# Antibody Fv designs against a coactosin-like protein

The target is coactosin-like protein isoform X1 from Bolinopsis microptera.

Target sequence: MPKGVIVDEEAVMAGYADVRDDESETKFLMLTYQDENTKIGVSKSGADYSEVLTDLGGEEGESLRAYVYLRVVTGDEMSKRHKFVLLTWCGPSVPALKKAKMSLEKTLVKNLMRSFAVEIQASELEEMALDNIMDLVRKSGGANYGPGK

Starting Fv, numbered sequentially along each chain: VH: DVQLQESGPSLVKPSQTLSLTCSVTGDSNTNTRWSWIRKFPGNRLEYMGYVLGNGNTGYNPSLKSRISITRDTSKNQYYLDLNSVTTEDTATYYCANRQFAYWGQGTLVTVSA VL: DIVLTQSPATLSVTPGNSVSLSCRASQSVSGLLHWYQQKSHESPRLLIKAASTLVSGIPSRFSGSGSGTDFTLSINSVETEDFGMYFCQQYLSIPRTFGGGTKLEIK

Structure prediction before any mutation:
Amino acid sequence: MPKGVIVDEEAVMAGYADVRDDESETKFLMLTYQDENTKIGVSKSGADYSEVLTDLGGEEGESLRAYVYLRVVTGDEMSKRHKFVLLTWCGPSVPALKKAKMSLEKTLVKNLMRSFAVEIQASELEEMALDNIMDLVRKSGGANYGPGK
Amino acid sequence: DVQLQESGPSLVKPSQTLSLTCSVTGDSNTNTRWSWIRKFPGNRLEYMGYVLGNGNTGYNPSLKSRISITRDTSKNQYYLDLNSVTTEDTATYYCANRQFAYWGQGTLVTVSA
Amino acid sequence: DIVLTQSPATLSVTPGNSVSLSCRASQSVSGLLHWYQQKSHESPRLLIKAASTLVSGIPSRFSGSGSGTDFTLSINSVETEDFGMYFCQQYLSIPRTFGGGTKLEIK
């Protein structure tokens, strides 16, 4: 890579901590490539995951690359468990070179946002639907193996 | 502004391939989703499928074995081929892009012996 | 396939009055729903994207609301140019699907 991308580490770590805070209403943190693809920074955060789907399903989302850190709740009313998911969105119109760069650069993001139960890579909206995410989280909970799981 | 215009035969015989062209004018040079939609008699709309600027396609499963959508970037055109047509394929065919912000005028294709 | 059921099939209204058109999805579409208008001999025109976002150039008397499975298109103070067909369309799941339409006609 002729030039590396930098991560806005202060903003990302603040948003990550906010999503992990059980007392916070924030449920998601969305990062995008910024400054002509030289920076990965916070695009938005909030309580309503549907905002992410709306952005990704819009005209801009088809060419967008994004990382989303999401809090979900599993279990029943007697035994609620909070789980975290890392979602990597690479829009279906993203050129092959940018897709390849994202595959290499996601390690920078994962080195900052290290705690999650499941990683999901998606290029179609249906893969990002909450029902699909919950299915994958439940499957990962049933396969509790050594380090990493 | 982007303008889309469908062209092709208005009459196709059963078992033949329906082939349509969407010509794009206006110079928006963006990677975008190029879609075909059809409207049956009785006002039912069906999304048929798309091709992206990078060549990736997605098709309605009900048409998957019969449909092909392609693009010629040098001509600013994209194409619909629907194989093995029947009278049930009689419809007005539209092309559209930019998340359906731009639609062509539509072309009626009748499938009849 | 996600089925979109629009009601009523036909809605008769006197210009100046307000109306609401319903679109119900067979399963959640998470707000990923567009509304289109199609007048006689014209191509569809996008009115509302993502359930509630008004498209640039569309009059402010149009609005959209709802999420999940129940969506509404509202037209405040209907004008004579508003008569025609209205379709909803979901884009969460493949294939993308359209509703059967509501015809808005003069009373």

Every structure and every effect on binding described here is a computed prediction, not a measurement.

## The light-chain loops and the target's helices

Trial 1 makes the light-chain swap p.Leu92Val in CDR-L3, and the variant is a poorer predicted binder than the starting design. Leu92 packs against the target's Leu125 and Ala129, whereas the valine variant cannot be placed reliably on the target. Valine is also hydrophobic, but it is shorter and branches next to the backbone, so it may not reach this nonpolar patch. The starting design remains the current lead.

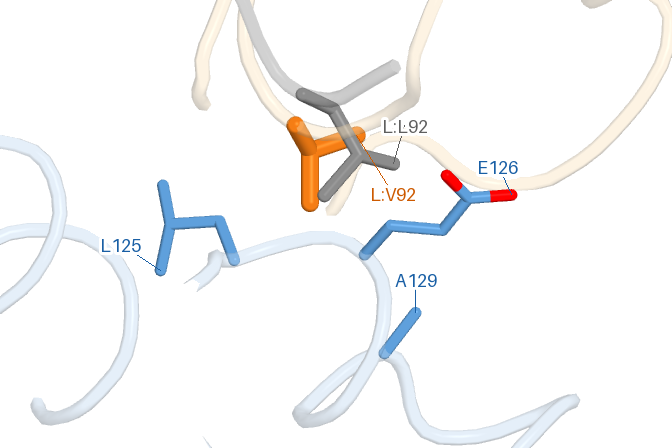
Light-chain p.Leu92Val beside the target's Leu125, Glu126 and Ala129, with the old side chain in gray, the new one in orange and target residues in blue. Throughout, dashed lines are the polar contacts of just the one model drawn; the text follows the consensus of the predictions, so the two can differ.

In trial 2, light-chain p.Ala50Leu in CDR-L2 is expected to reduce affinity. Ala50 only grazes the target's Thr54, and with leucine the position of the Fv becomes uncertain. There may be too little room beside this helix for a larger side chain, so alanine stays.

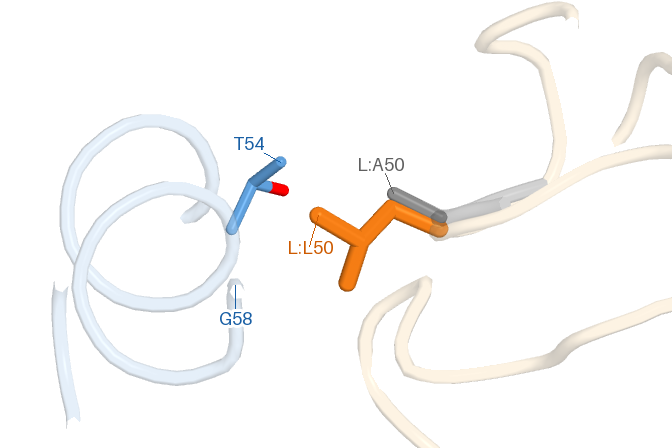
Light-chain p.Ala50Leu, overlaid on the earlier design's pose, near the target's Thr54 and Gly58.

Trial 3 puts light-chain p.Ser30Phe into CDR-L1, and the predicted effect is negative. Ser30 makes glancing contact with the target's Ser50 and Leu53. Phenylalanine replaces its small polar side chain with a nonpolar ring, and no dependable binding arrangement emerges. The contacts leave the cause open, and the swap is dropped.

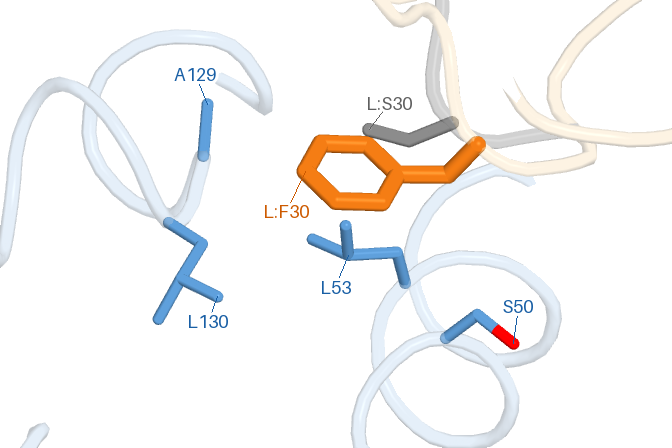
Light-chain p.Ser30Phe with the target's Ser50, Leu53, Ala129 and Leu130.

Light-chain p.Leu32Phe, trial 4, ranks lower than the current lead. Leu32, also in CDR-L1, rests on the target's helical residues Leu53 and Thr54, but the phenylalanine variant has no well-defined placement. A broad, rigid ring may fit the helix surface less well than leucine does. Leucine is kept.

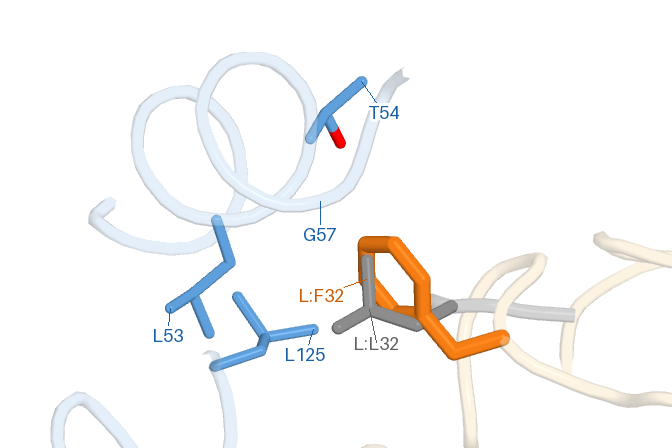
Light-chain p.Leu32Phe among the target's Leu53, Thr54, Gly57 and Leu125.

## CDR-H2, CDR-L1 and CDR-L3

Trial 5 tests heavy-chain p.Tyr50Lys in CDR-H2, which gives a poorer predicted binder. Tyr50 forms a hydrogen bond with the target's Glu124. Lysine could in principle pair with that acid, yet the model finds no convincing complex. Perhaps a flexible, charged chain cannot replace a ring that holds its hydroxyl in a fixed place. The current lead is unchanged.

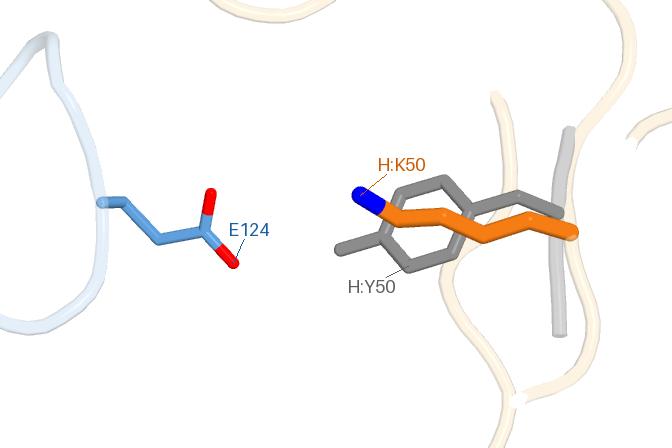
Heavy-chain p.Tyr50Lys, overlaid on the earlier design's pose, with the target's Glu124.

For light-chain p.Leu32Glu in trial 6, the predicted effect is negative. Leucine's packing on the target's Leu53 and Thr54 again gives way to an uncertain placement. A carboxylate is probably costly to bury against Leu53. Together with the phenylalanine result, this suggests that both shape and hydrophobicity matter here, and Leu32 stays.

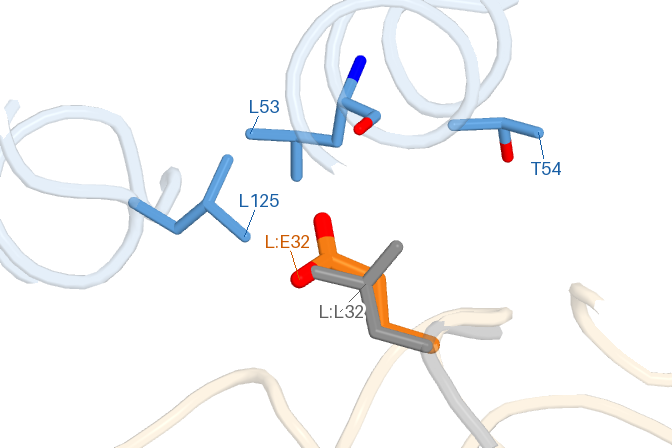
Light-chain p.Leu32Glu, overlaid on the earlier design's pose, beside the target's Leu53, Thr54 and Leu125.

Trial 7 makes light-chain p.Ser30Tyr, which is expected to enhance affinity greatly. Where serine only brushes the target's Ser50 and Leu53, tyrosine packs against Leu53, Ala129 and Leu130 and hydrogen-bonds to the backbone of Leu130 and Asp131. The heavy chain gains contacts too: its Leu52 and Asn54 settle against the target's Ser93, and its Asn56 forms a hydrogen bond to the backbone of the target's Pro92.

Phenylalanine offers the same ring without the hydroxyl and ranks below serine. The likely lesson is that the ring pays off only when its tip can be anchored by hydrogen bonds. The Tyr30 design becomes the current lead.

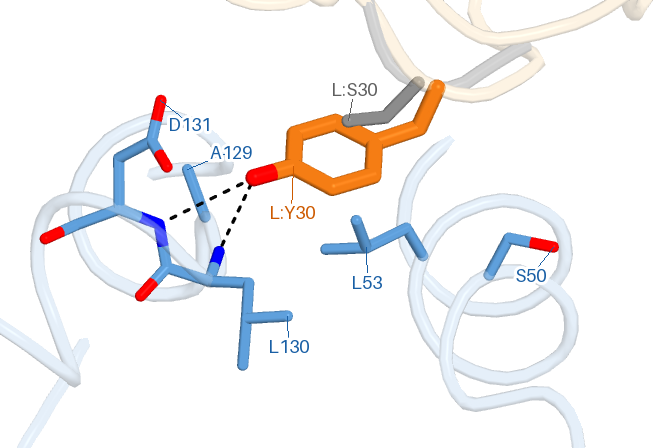
Light-chain p.Ser30Tyr with the target's Ser50, Leu53, Ala129, Leu130 and Asp131.

With light-chain p.Tyr91Arg in CDR-L3, trial 8 ranks far lower than the current lead. Tyr91 lies against the target's Gly57, and the arginine variant cannot be docked with any certainty. Glycine has no side chain, so it exposes a stretch of backbone that a flat ring can cover. A flexible, charged arginine probably suits that surface poorly. Tyrosine is retained.

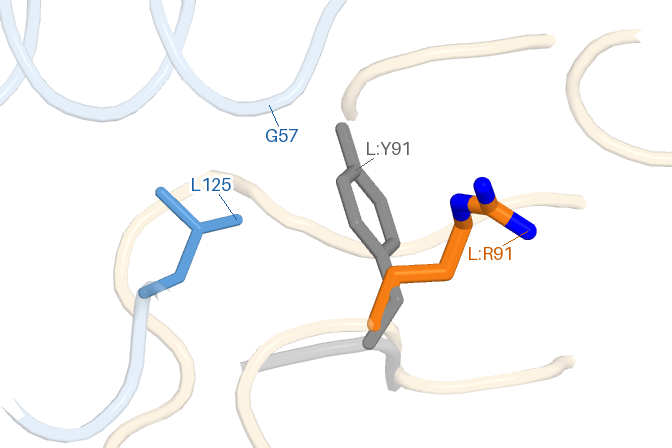
Light-chain p.Tyr91Arg near the target's Gly57 and Leu125.

Trial 9, light-chain p.Gly31His in CDR-L1, leaves predicted binding about the same. Gly31 has no lasting contact with the target, and histidine just skims the target's Ser50 and Thr54. Heavy-chain Asn54 also picks up a hydrogen bond to the backbone of the target's Ser93, without a clear benefit. Position 31 seems to lie at the rim, where a ring fits but contributes little. The swap is not carried forward.

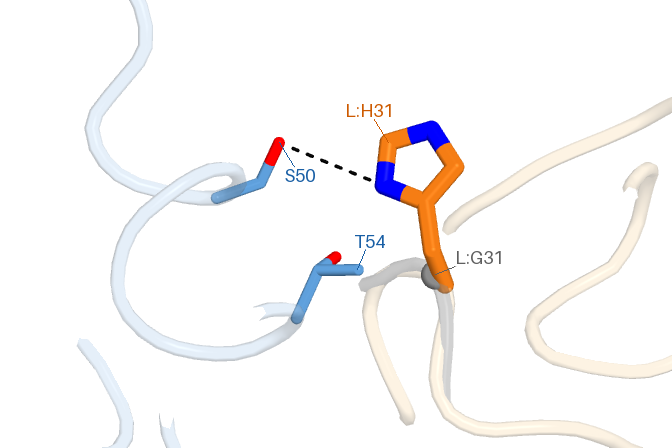
Light-chain p.Gly31His next to the target's Ser50 and Thr54.

## The CDR3 loops and the target's glutamates

In trial 10, heavy-chain p.Gln99Lys in CDR-H3 yields a much poorer predicted binder. Gln99 packs against Glu59 in a target loop. Lysine might seem a natural partner for that acid, but it keeps no steady contact with the target. The Fv shifts, and heavy-chain Leu52 loses its packing on the target's Ser93. The site appears to depend on a close fit that an opposite charge cannot replace, so glutamine stays.

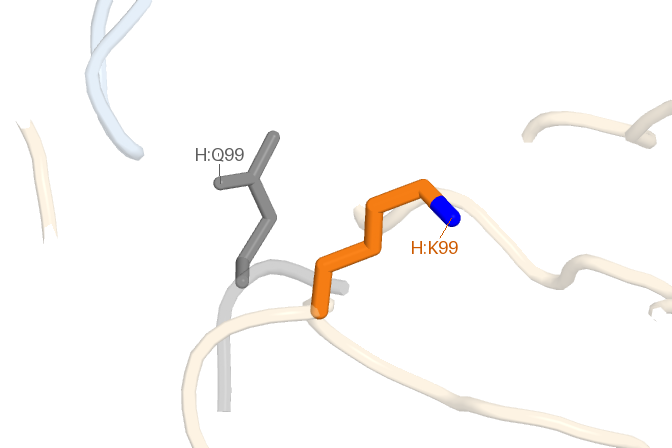
Heavy-chain p.Gln99Lys, with the old binder overlaid on the new pose and no target residue close enough to be drawn.

Trial 11 tries heavy-chain p.Gln99Asn, and the predicted effect is neutral. Asparagine is one carbon shorter than glutamine, but it keeps the amide and still packs on the target's Glu59. Set beside the lysine result, this suggests that a neutral amide of either length suits the position. The current lead keeps Gln99.

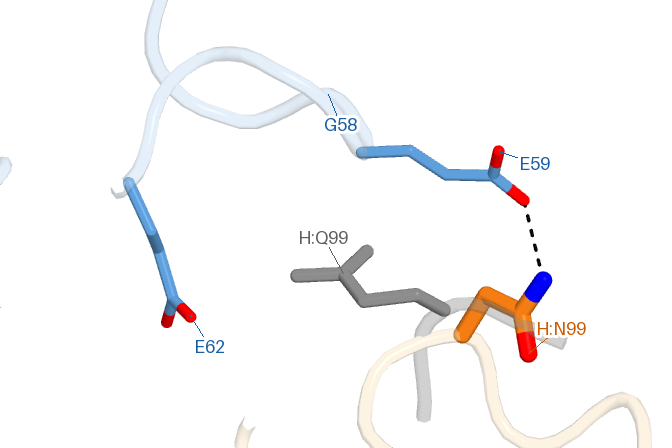
Heavy-chain p.Gln99Asn beside the target's Gly58, Glu59 and Glu62.

Light-chain p.Ile94Glu in CDR-L3, trial 12, is a better predicted binder than the current lead. Ile94 lightly touches the target's Glu124 and Glu126, while the new glutamate has no stable target contact. Elsewhere, heavy-chain Arg98 gains a salt bridge with the target's Glu59.

The local contacts do not explain the gain, since an added acid near two target acids would ordinarily be unfavorable. The effect may be indirect, through a small adjustment of the loops that lets the distant salt bridge form. This design, with light-chain Tyr30 and Glu94, becomes the current lead.

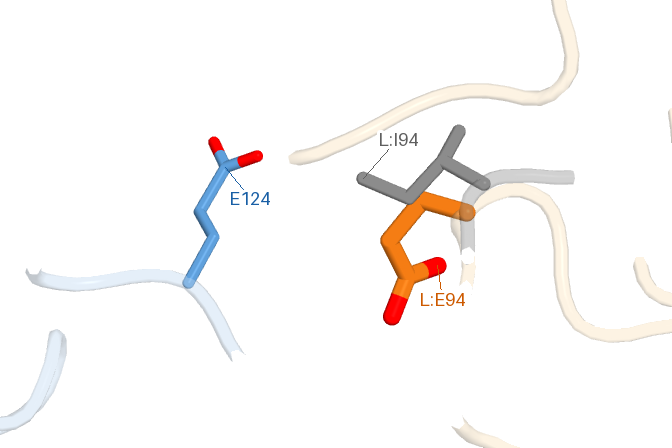
Light-chain p.Ile94Glu with the target's Glu124.

## The CDR1 loops

Trial 13 makes light-chain p.Tyr30Ile, which is expected to reduce affinity sharply. Isoleucine still packs on the target's Leu53 and Ala129, but it loses tyrosine's packing on Leu130 and the hydrogen bonds to the backbone of Leu130 and Asp131. As with phenylalanine, hydrophobic bulk alone seems insufficient. The site apparently needs both reach and a hydrogen-bonding tip, and Tyr30 stays.

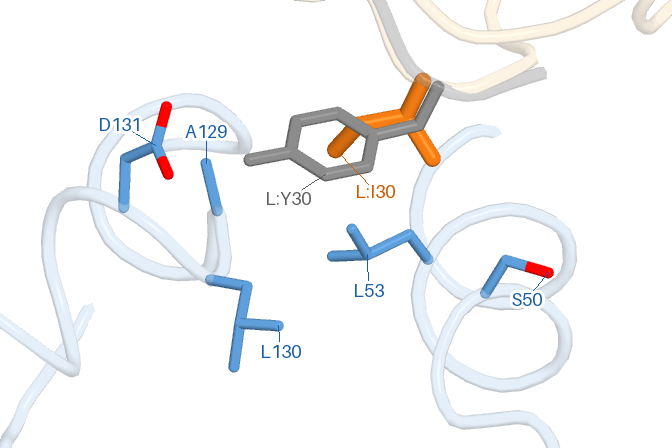
Light-chain p.Tyr30Ile with the target's Ser50, Leu53, Ala129, Leu130 and Asp131.

Heavy-chain p.Trp34Asn in CDR-H1, trial 14, ranks about level with the current lead. Neither residue makes a persistent contact with the target, which probably explains why so large a chemical change matters so little. The result does not show whether the domain would fold as well without its tryptophan. The swap is not kept.

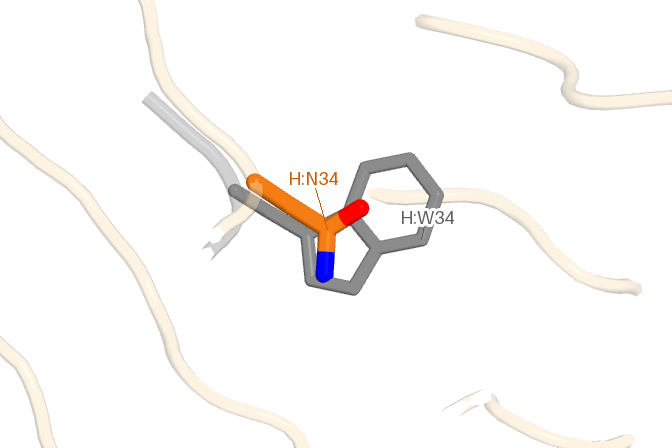
Heavy-chain p.Trp34Asn, with no target residue near enough to be drawn.

Trial 15 introduces light-chain p.Gly31His into the design carrying Glu94, and predicted affinity is essentially unchanged. As before, glycine has no regular target contact and histidine only grazes the target's Ser50 and Thr54. A similar result in two backgrounds supports the view that this position is peripheral. Glycine stays.

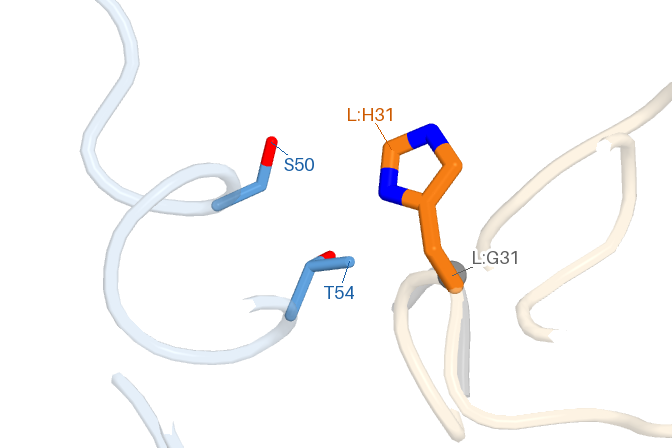
Light-chain p.Gly31His near the target's Ser50 and Thr54.

## The whole interface

The best design overall comes from trial 12 and carries light-chain p.Ser30Tyr and p.Ile94Glu. It is a far better predicted binder than the starting design, although its modelled interface is only moderately certain.

Final sequence: VH: DVQLQESGPSLVKPSQTLSLTCSVTGDSNTNTRWSWIRKFPGNRLEYMGYVLGNGNTGYNPSLKSRISITRDTSKNQYYLDLNSVTTEDTATYYCANRQFAYWGQGTLVTVSA VL: DIVLTQSPATLSVTPGNSVSLSCRASQSVYGLLHWYQQKSHESPRLLIKAASTLVSGIPSRFSGSGSGTDFTLSINSVETEDFGMYFCQQYLSEPRTFGGGTKLEIK

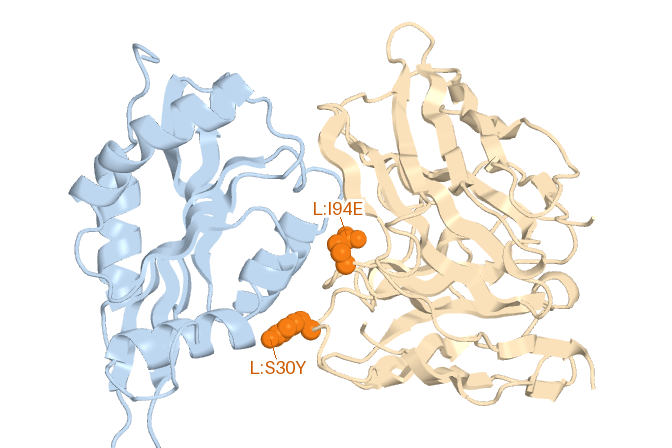
The whole final complex, with the target in pale blue, the binder in pale orange and the side chains that differ from the start as orange spheres.

On the target's helices, the predictions favor closely fitted light-chain side chains. The clearest preference is for tyrosine at position 30, where it packs on the target's Leu53, Ala129 and Leu130 and hydrogen-bonds to the backbone of Leu130 and Asp131. Light-chain Leu32 covers the target's Leu53, Tyr91 lies on its Gly57, and Leu92 meets its Leu125. Light-chain Ser93 adds a hydrogen bond to the target's Glu126.

On the target's loops, the modelled contacts are more polar. Heavy-chain Arg33 and light-chain Arg96 form salt bridges with the target's Glu62, and heavy-chain Arg98 forms one with its Glu59. Heavy-chain Leu52, Asn54 and Asn56 hold the target's Pro92 and Ser93 through packing and backbone hydrogen bonds. None of these binder residues is varied in the trials, so their roles rest on the modelled contacts alone. Beside the target's Glu59, a neutral amide is favored at heavy-chain position 99. Glutamate is preferred to isoleucine at light-chain position 94, apparently for indirect reasons, while light-chain position 31 and heavy-chain position 34 tolerate the swaps tried.

In the light chain, the predictions argue against purely hydrophobic residues at position 30, phenylalanine or glutamate at 32, leucine at 50, arginine at 91 and valine at 92. They also disfavor lysine at heavy-chain positions 50 and 99, despite the target glutamates nearby. On this acidic surface, the predictions favor a side chain that fits its site over one that merely carries the opposite charge.